The target was YdeB, a transcription factor from an unclassified Bacillus. Its binding site centred on an exposed strand rich in hydrophobic side chains, flanked by loops bearing methionine, glutamine and lysine.

Target sequence: MFEVGDSIFYPMQGAGIIESIEVKEVQGEIQQYFIIRLLLKKMEVMIPISKMDISRIRMVVDSHTLDNVLNNFHNGESDFSLSYKQRFKLNTEKMKTGNIEEGAEVVRDLLRIEKGKSLNSSEKLMLGNASKFLISEFSLVKGITDIQAKELLFS

Starting minibinder, 71 residues: RRIYVAKVGGELHIFRPADPEEEGEESEREILEAMRLAADLSGDVRHVYNAEELEEMTAEELAALLEEAAQ

A model of the two together, with the target as the first chain:
Amino acid sequence: MFEVGDSIFYPMQGAGIIESIEVKEVQGEIQQYFIIRLLLKKMEVMIPISKMDISRIRMVVDSHTLDNVLNNFHNGESDFSLSYKQRFKLNTEKMKTGNIEEGAEVVRDLLRIEKGKSLNSSEKLMLGNASKFLISEFSLVKGITDIQAKELLFS
Amino acid sequence: RRIYVAKVGGELHIFRPADPEEEGEESEREILEAMRLAADLSGDVRHVYNAEELEEMTAEELAALLEEAAQ
Repeated sequence: MFEVGDSIFYPMQGAGIIESIEVKEVQGEIQQYFIIRLLLKKMEVMIPISKMDISRIRMVVDSHTLDNVLNNFHNGESDFSLSYKQRFKLNTEKMKTGNIEEGAEVVRDLLRIEKGKSLNSSEKLMLGNASKFLISEFSLVKGITDIQAKELLFS
Repeated sequence: RRIYVAKVGGELHIFRPADPEEEGEESEREILEAMRLAADLSGDVRHVYNAEELEEMTAEELAALLEEAAQ
């Protein structure tokens, strides 16, 4: 159950915080909306409280889960047997899940490919976005700066 | 205040600037980019409204937006 003050992850937008509830009258009926501040962008998202359970928005993971993600990020193996088309499709699907482990795999695998050759523009954009989403959640969960989160992931 | 509506995973999400005093071309650009990323999840970028327009919507207009989001 979501509450004001909760830290959340919004798929394809990154980490956010439920800052408040606003009340709107629709069709003579009172509706309550969560106001979520997105940390990567200076914007808010309004979502009916009743729709949160069916949204793809999730609570941020706990610190223990994050430590496991970080370990798999550094130590996990990549599958380089896929063609560009297969890899791009797979990574796109991973990004859409909003799952932190899958997002970390996208970042890890694209970085490892980049060491051997230049990524094309679509993969560079995906790597940039996936990295920002991952950094935003790491920063929020660990209570550290973006620079510190980058150091954990990319050192 | 301007609001931006996108269809995300079959439902409507409403985006707006976090600071009304910082509204402008840069804030709008960031929101439109966020909406494009959201549309990649759903394949649709819906509408640009302002807060007054949303408050003035009839029940039929709002229901139509919600039904389109369900598809």

The binder's second strand paired with the target strand through backbone hydrogen bonds from I14 and R16 to target M46 and E44, while its first helix lay against target M12 and M43. All structures and effects described here were computed, and none was measured. Each design was compared with the reference, the best sequence up to that point, and its replacements were carried forward only if it came out ahead.

F15G+A63I was predicted to impair binding. Binder F15 had packed against target M43 and V45, whereas A63 had no stable contact. The design could not be placed with confidence, plausibly because glycine removes a hydrophobic side chain and loosens a strand.

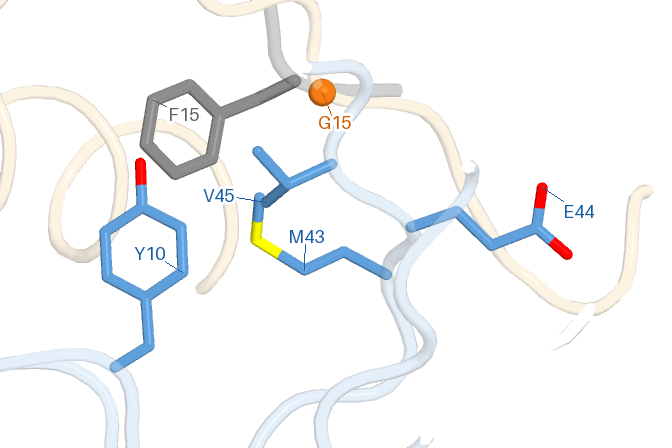
Binder F15G beside target M43 and V45, with the old side chain gray, the new one orange and target residues blue. The close-ups each come from a single predicted structure, whose polar contacts are dashed; the text goes by what most predictions agree on, which may be fewer bonds.

F15M+R16Y+L41E came out behind in the prediction, with no reliable binding mode. Tyrosine could not reproduce the salt bridges from binder R16 to target E22 and E44, and glutamate put a charge where L41 had met target P11 and M12. Either change, or losing the F15 ring, could have been responsible.

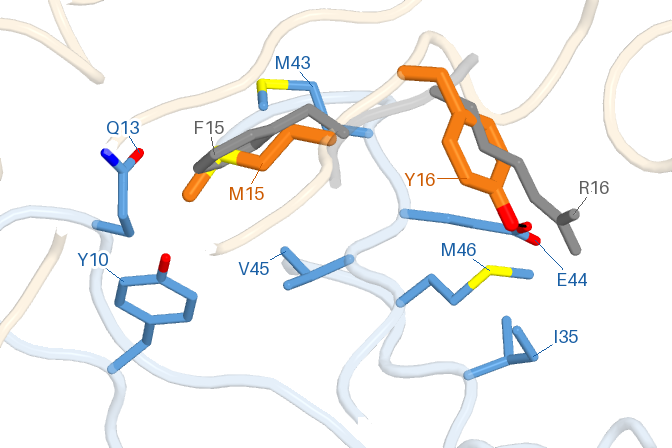
Binder R16Y and F15M along target M43, E44, V45 and M46.

Predicted affinity fell with V8R+A38M+A59V. Binder V8 and A38 had only grazed target Y10 and Q13, and the A59 backbone had hydrogen-bonded to target Q27. The larger side chains may have crowded the interface, but the modelled complex was too uncertain to tell.

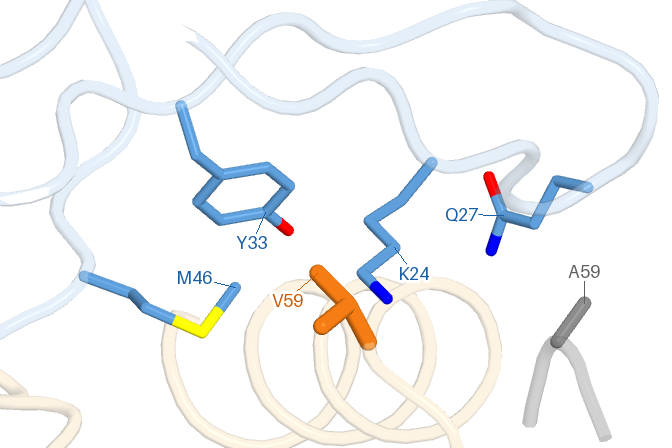
Binder A59V, laid onto the reference pose, near target K24, Q27 and Y33.

E11R+R16I also lowered predicted affinity, and its position on the target was unresolved. Binder R16 again lost the charge that suited two target glutamates, while the new arginine at position 11 may have been repelled by nearby target K51.

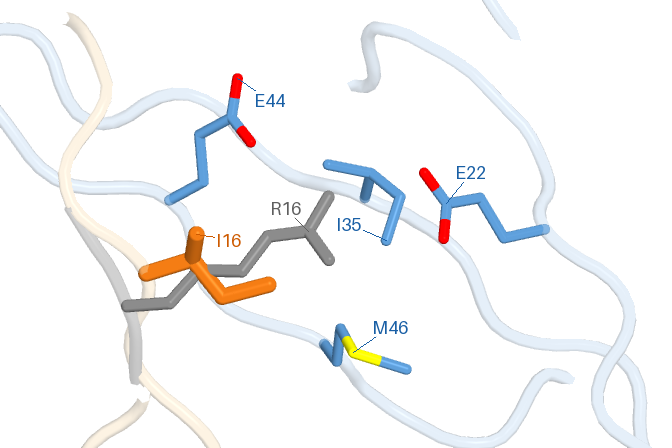
Binder R16I with target E22, E44 and M46.

A18W+E33Q trailed the reference in the prediction. Binder A18 had fitted against target K42, M43 and E44, sharing a backbone hydrogen bond with K42, while E33 scarcely reached target K41. No dependable pose emerged, perhaps because tryptophan was too bulky for this close-fitting loop.

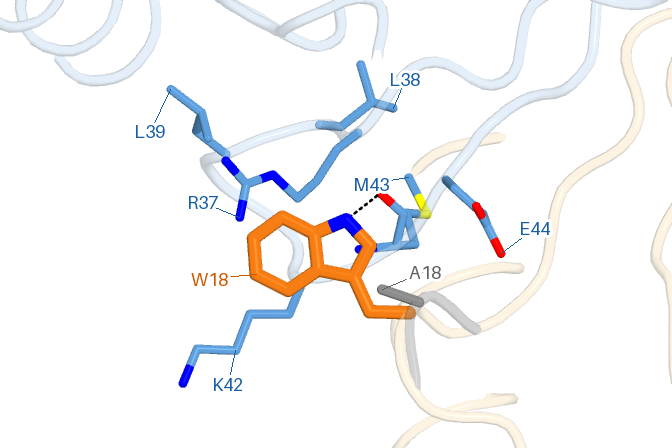
Binder A18W beside target R37, K42, M43 and E44.

F15H+A34V was expected to impair binding and gave no clear docking arrangement. Both original binder residues had touched target M43. A more polar ring may suit that methionine poorly, and branched valine is less comfortable in a helix than alanine.

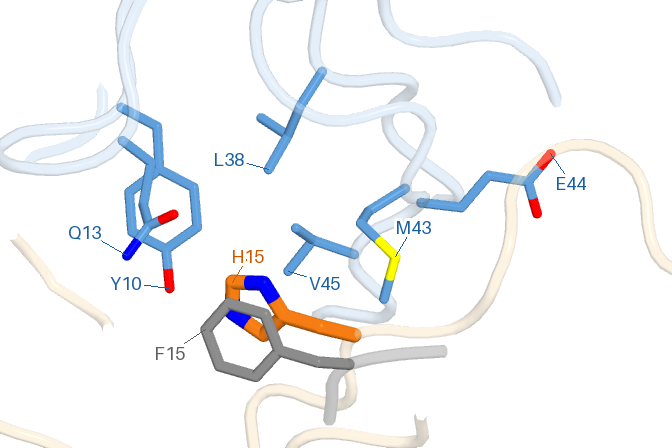
Binder F15H among target Y10, M43 and V45.

H13F+S27V came out ahead in the prediction and became the reference. Binder H13 had hydrogen-bonded to target Y10 and contacted I47; phenylalanine gave up that bond and rested on target I47, P48 and S55. Position 27 made no steady contact before or after, so better nonpolar packing at position 13 was the likelier cause, although the replacements were not separated.

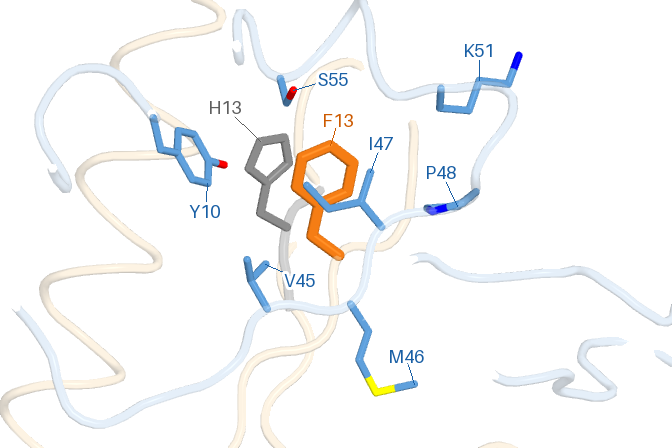
Binder H13F with target Y10, I47, P48 and S55.

With R16Q+E22I, predicted affinity fell. Binder Q16 kept the backbone pairing and hydrogen-bonded to target E44, but the salt bridges to target E22 and E44 disappeared. New packing of binder I22 on target K42 apparently did not compensate, suggesting that positive charge mattered at position 16.

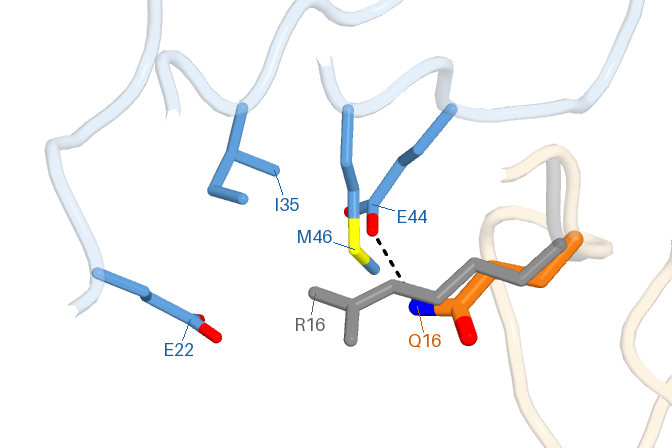
Binder R16Q near target E22, E44 and M46.

E22Y+L41Y came out far behind in the prediction and could not be docked confidently. Binder E22 had only brushed target K42 in this reference, whereas L41 sat among target P11, R56 and K96, a space that may not accommodate tyrosine.

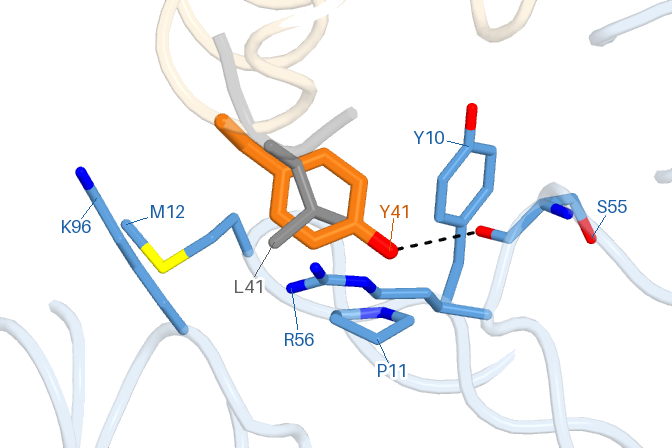
Binder L41Y among target P11, M12, R56 and K96.

A34E+L66M was predicted to impair binding severely. Binder A34 had lain against target M43 with its backbone bonded to target Q13, while L66 was peripheral. Forcing a charge into that close contact was a plausible cause, though the new contacts could not be established.

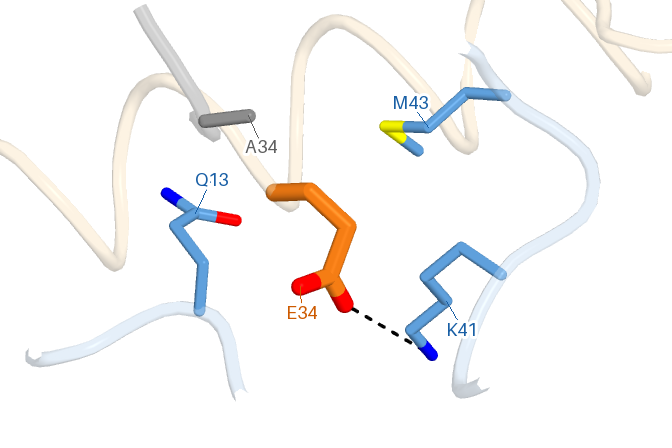
Binder A34E with target Q13, K41 and M43.

Predicted affinity rose with L12I+L37Q+N50P, and all three replacements were retained. Binder L12 had made only glancing contacts, but isoleucine, which suits strands, packed against target V26. Binder Q37 preserved the contact with target M12, and position 50 had no steady partner. The V26 contact offered a possible explanation.

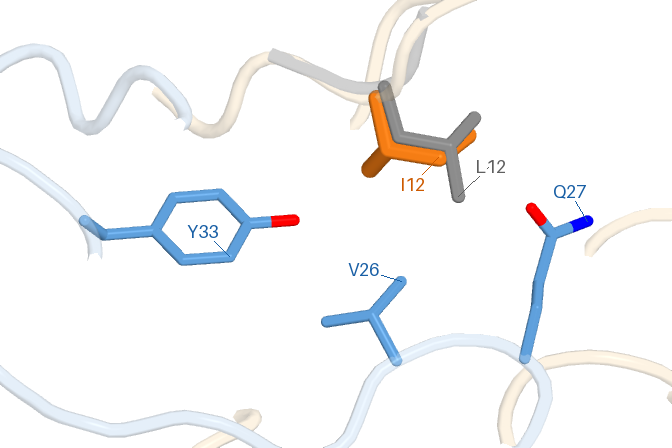
Binder L12I beside target V26, Q27 and Y33.

E11G+E22D+E33I was predicted to improve binding and became the reference. Glycine gave up binder E11's packing on target K51 and I54, D22 settled against target K42, and I33 made no lasting contact. Binder I12 and I14 both gained contacts with target Y33, and Q37 replaced A34 as the hydrogen-bond partner of target Q13. Glycine may have allowed the strand to adjust, but its effect was not isolated.

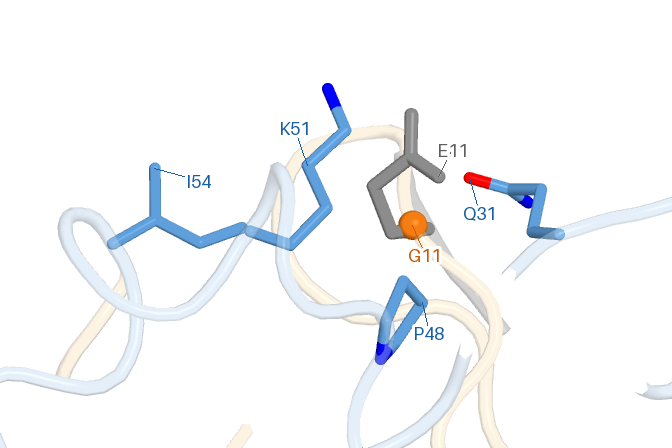
Binder E11G near target P48, K51 and I54.

V8N+E55F lowered predicted affinity sharply. Binder position 8 still only skimmed target I54, and F55 lost a marginal contact with target L125, which hardly explained so large an effect. Elsewhere, binder I14 lost its packing on target K24 and Y33, and D22 on target K42, hinting at a shifted fit.

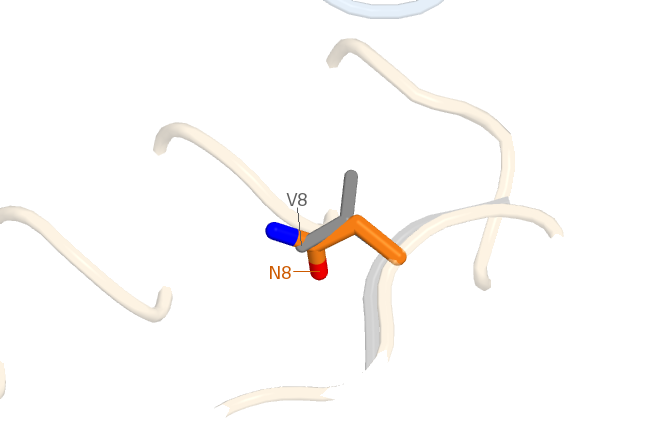
Binder V8N, with no target residue close enough to be drawn.

G10I+E30R fell far behind in the prediction. Both new side chains made contacts, binder I10 with target K51 and R30 with target K41, including a hydrogen bond to its backbone. However, the same I14 and D22 contacts vanished, so gains at the margins may have come at the expense of the central strand.

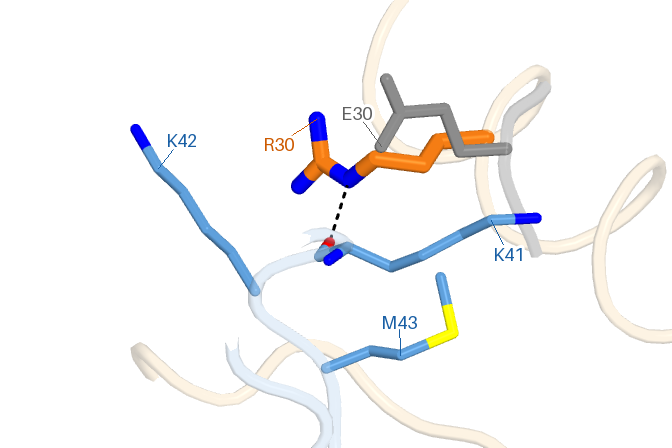
Binder E30R with target K41, K42 and M43.

For G11D+I12T, computed affinity dropped steeply. Binder D11 formed a salt bridge with target K51, and T12 still touched target V26, but the backbone hydrogen bond from position 12 to target Y33 was lost. Binder I14 again left target K24 and Y33. An added charge pair appeared to be a poor exchange for the fit around Y33.

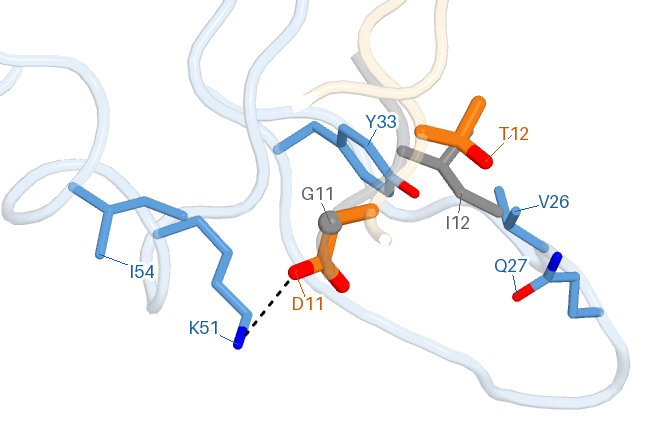
Binder I12T and G11D with target V26, Y33 and K51.

S42A+A59V was predicted to improve binding and was carried forward. Alanine removed a hydrogen bond from binder S42 to the backbone of target I54, and V59 had no stable contact. These contacts did not explain the gain, although alanine may have steadied the helix. A59V had also appeared in a design that fell behind, so its own contribution remained unclear.

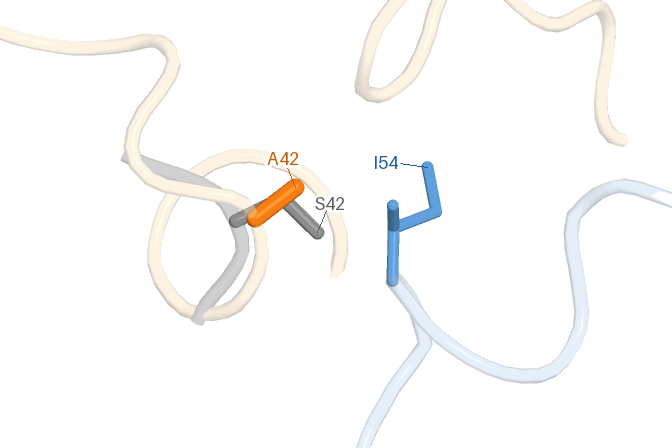
Binder S42A beside target I54.

I12E+F15L+A34D caused a large fall in predicted affinity, leaving no trustworthy pose. Binder I12 had packed against target V26 and Q27, F15 against V45, and A34 against M43. Introducing two carboxylates at largely nonpolar contacts was probably costly, and leucine may have covered V45 less well.

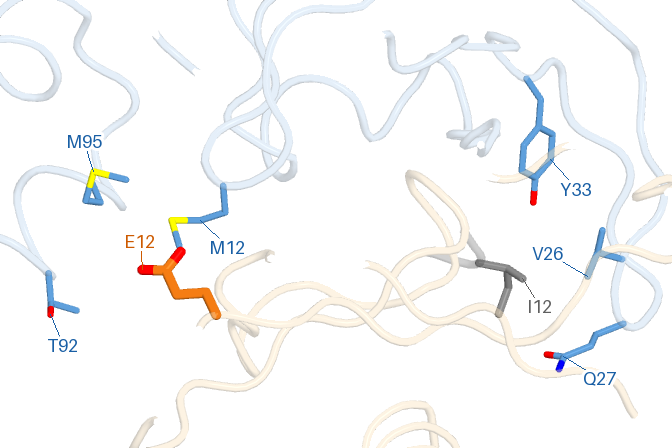
Binder I12E, laid onto the reference pose, with target V26, Q27 and Y33.

R29K+E56Q came out ahead in the prediction and was kept. Binder position 29 had no steady contact in either form, Q56 lightly touched target L125, and neighbouring binder E55 lost its packing on that residue. The contacts gave no clear reason for the improvement.

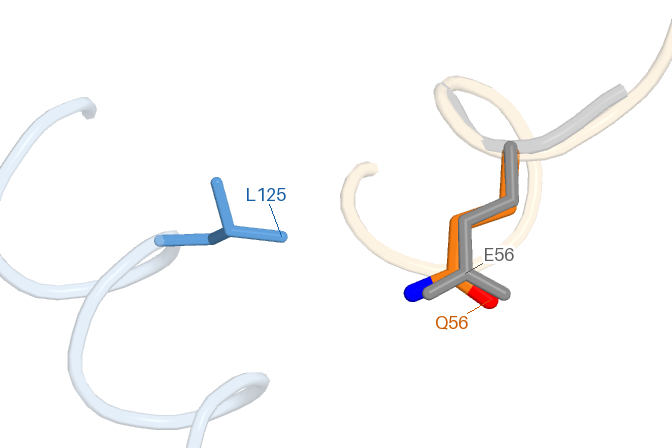
Binder E56Q near target L125.

That design was the best overall and came out far ahead of the start in the prediction. It carried E11G+L12I+H13F+E22D+S27V+R29K+E33I+L37Q+S42A+N50P+E56Q+A59V, and its interface was modelled with confidence.

Final sequence: RRIYVAKVGGGIFIFRPADPEDEGEEVEKEILIAMRQAADLAGDVRHVYPAEELEQMTVEELAALLEEAAQ

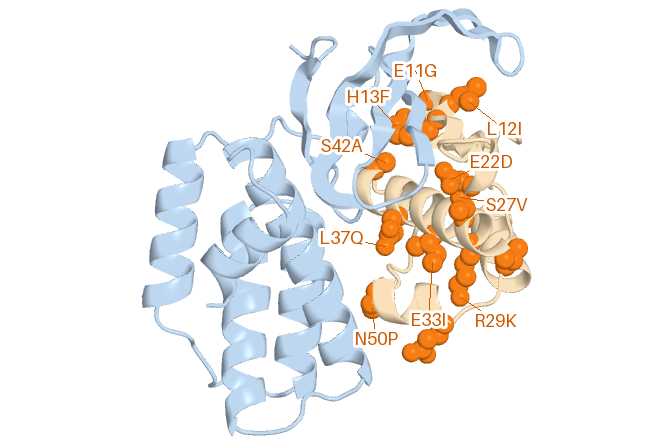
The whole final complex, with the target pale blue, the binder pale orange and side chains that differ from the start as orange spheres.

Taken together, the predictions favored a binder strand paired with target E44 and M46 and carrying hydrophobic side chains: I12 against target V26, F13 against I47 and P48, I14 against Y33 and M46, and F15 against V45. They also favored a positive R16 opposite target E44, small alanines at binder positions 18 and 34 beside target M43, and leucine at 41 against target P11, R56 and K96. Around this core, binder Q37 bonded to target Q13, D19 paired with target R37, D22 and V27 met target K42, and P50, E52 and E55 reached the target's helices.

Because replacements always came in groups, these preferences remained inferences. The predictions disfavored designs that removed the binder's F15 ring or R16 charge, added bulk or charge at positions 18, 34 or 41, made position 12 polar, or gained peripheral contacts while drawing I14 away from target Y33.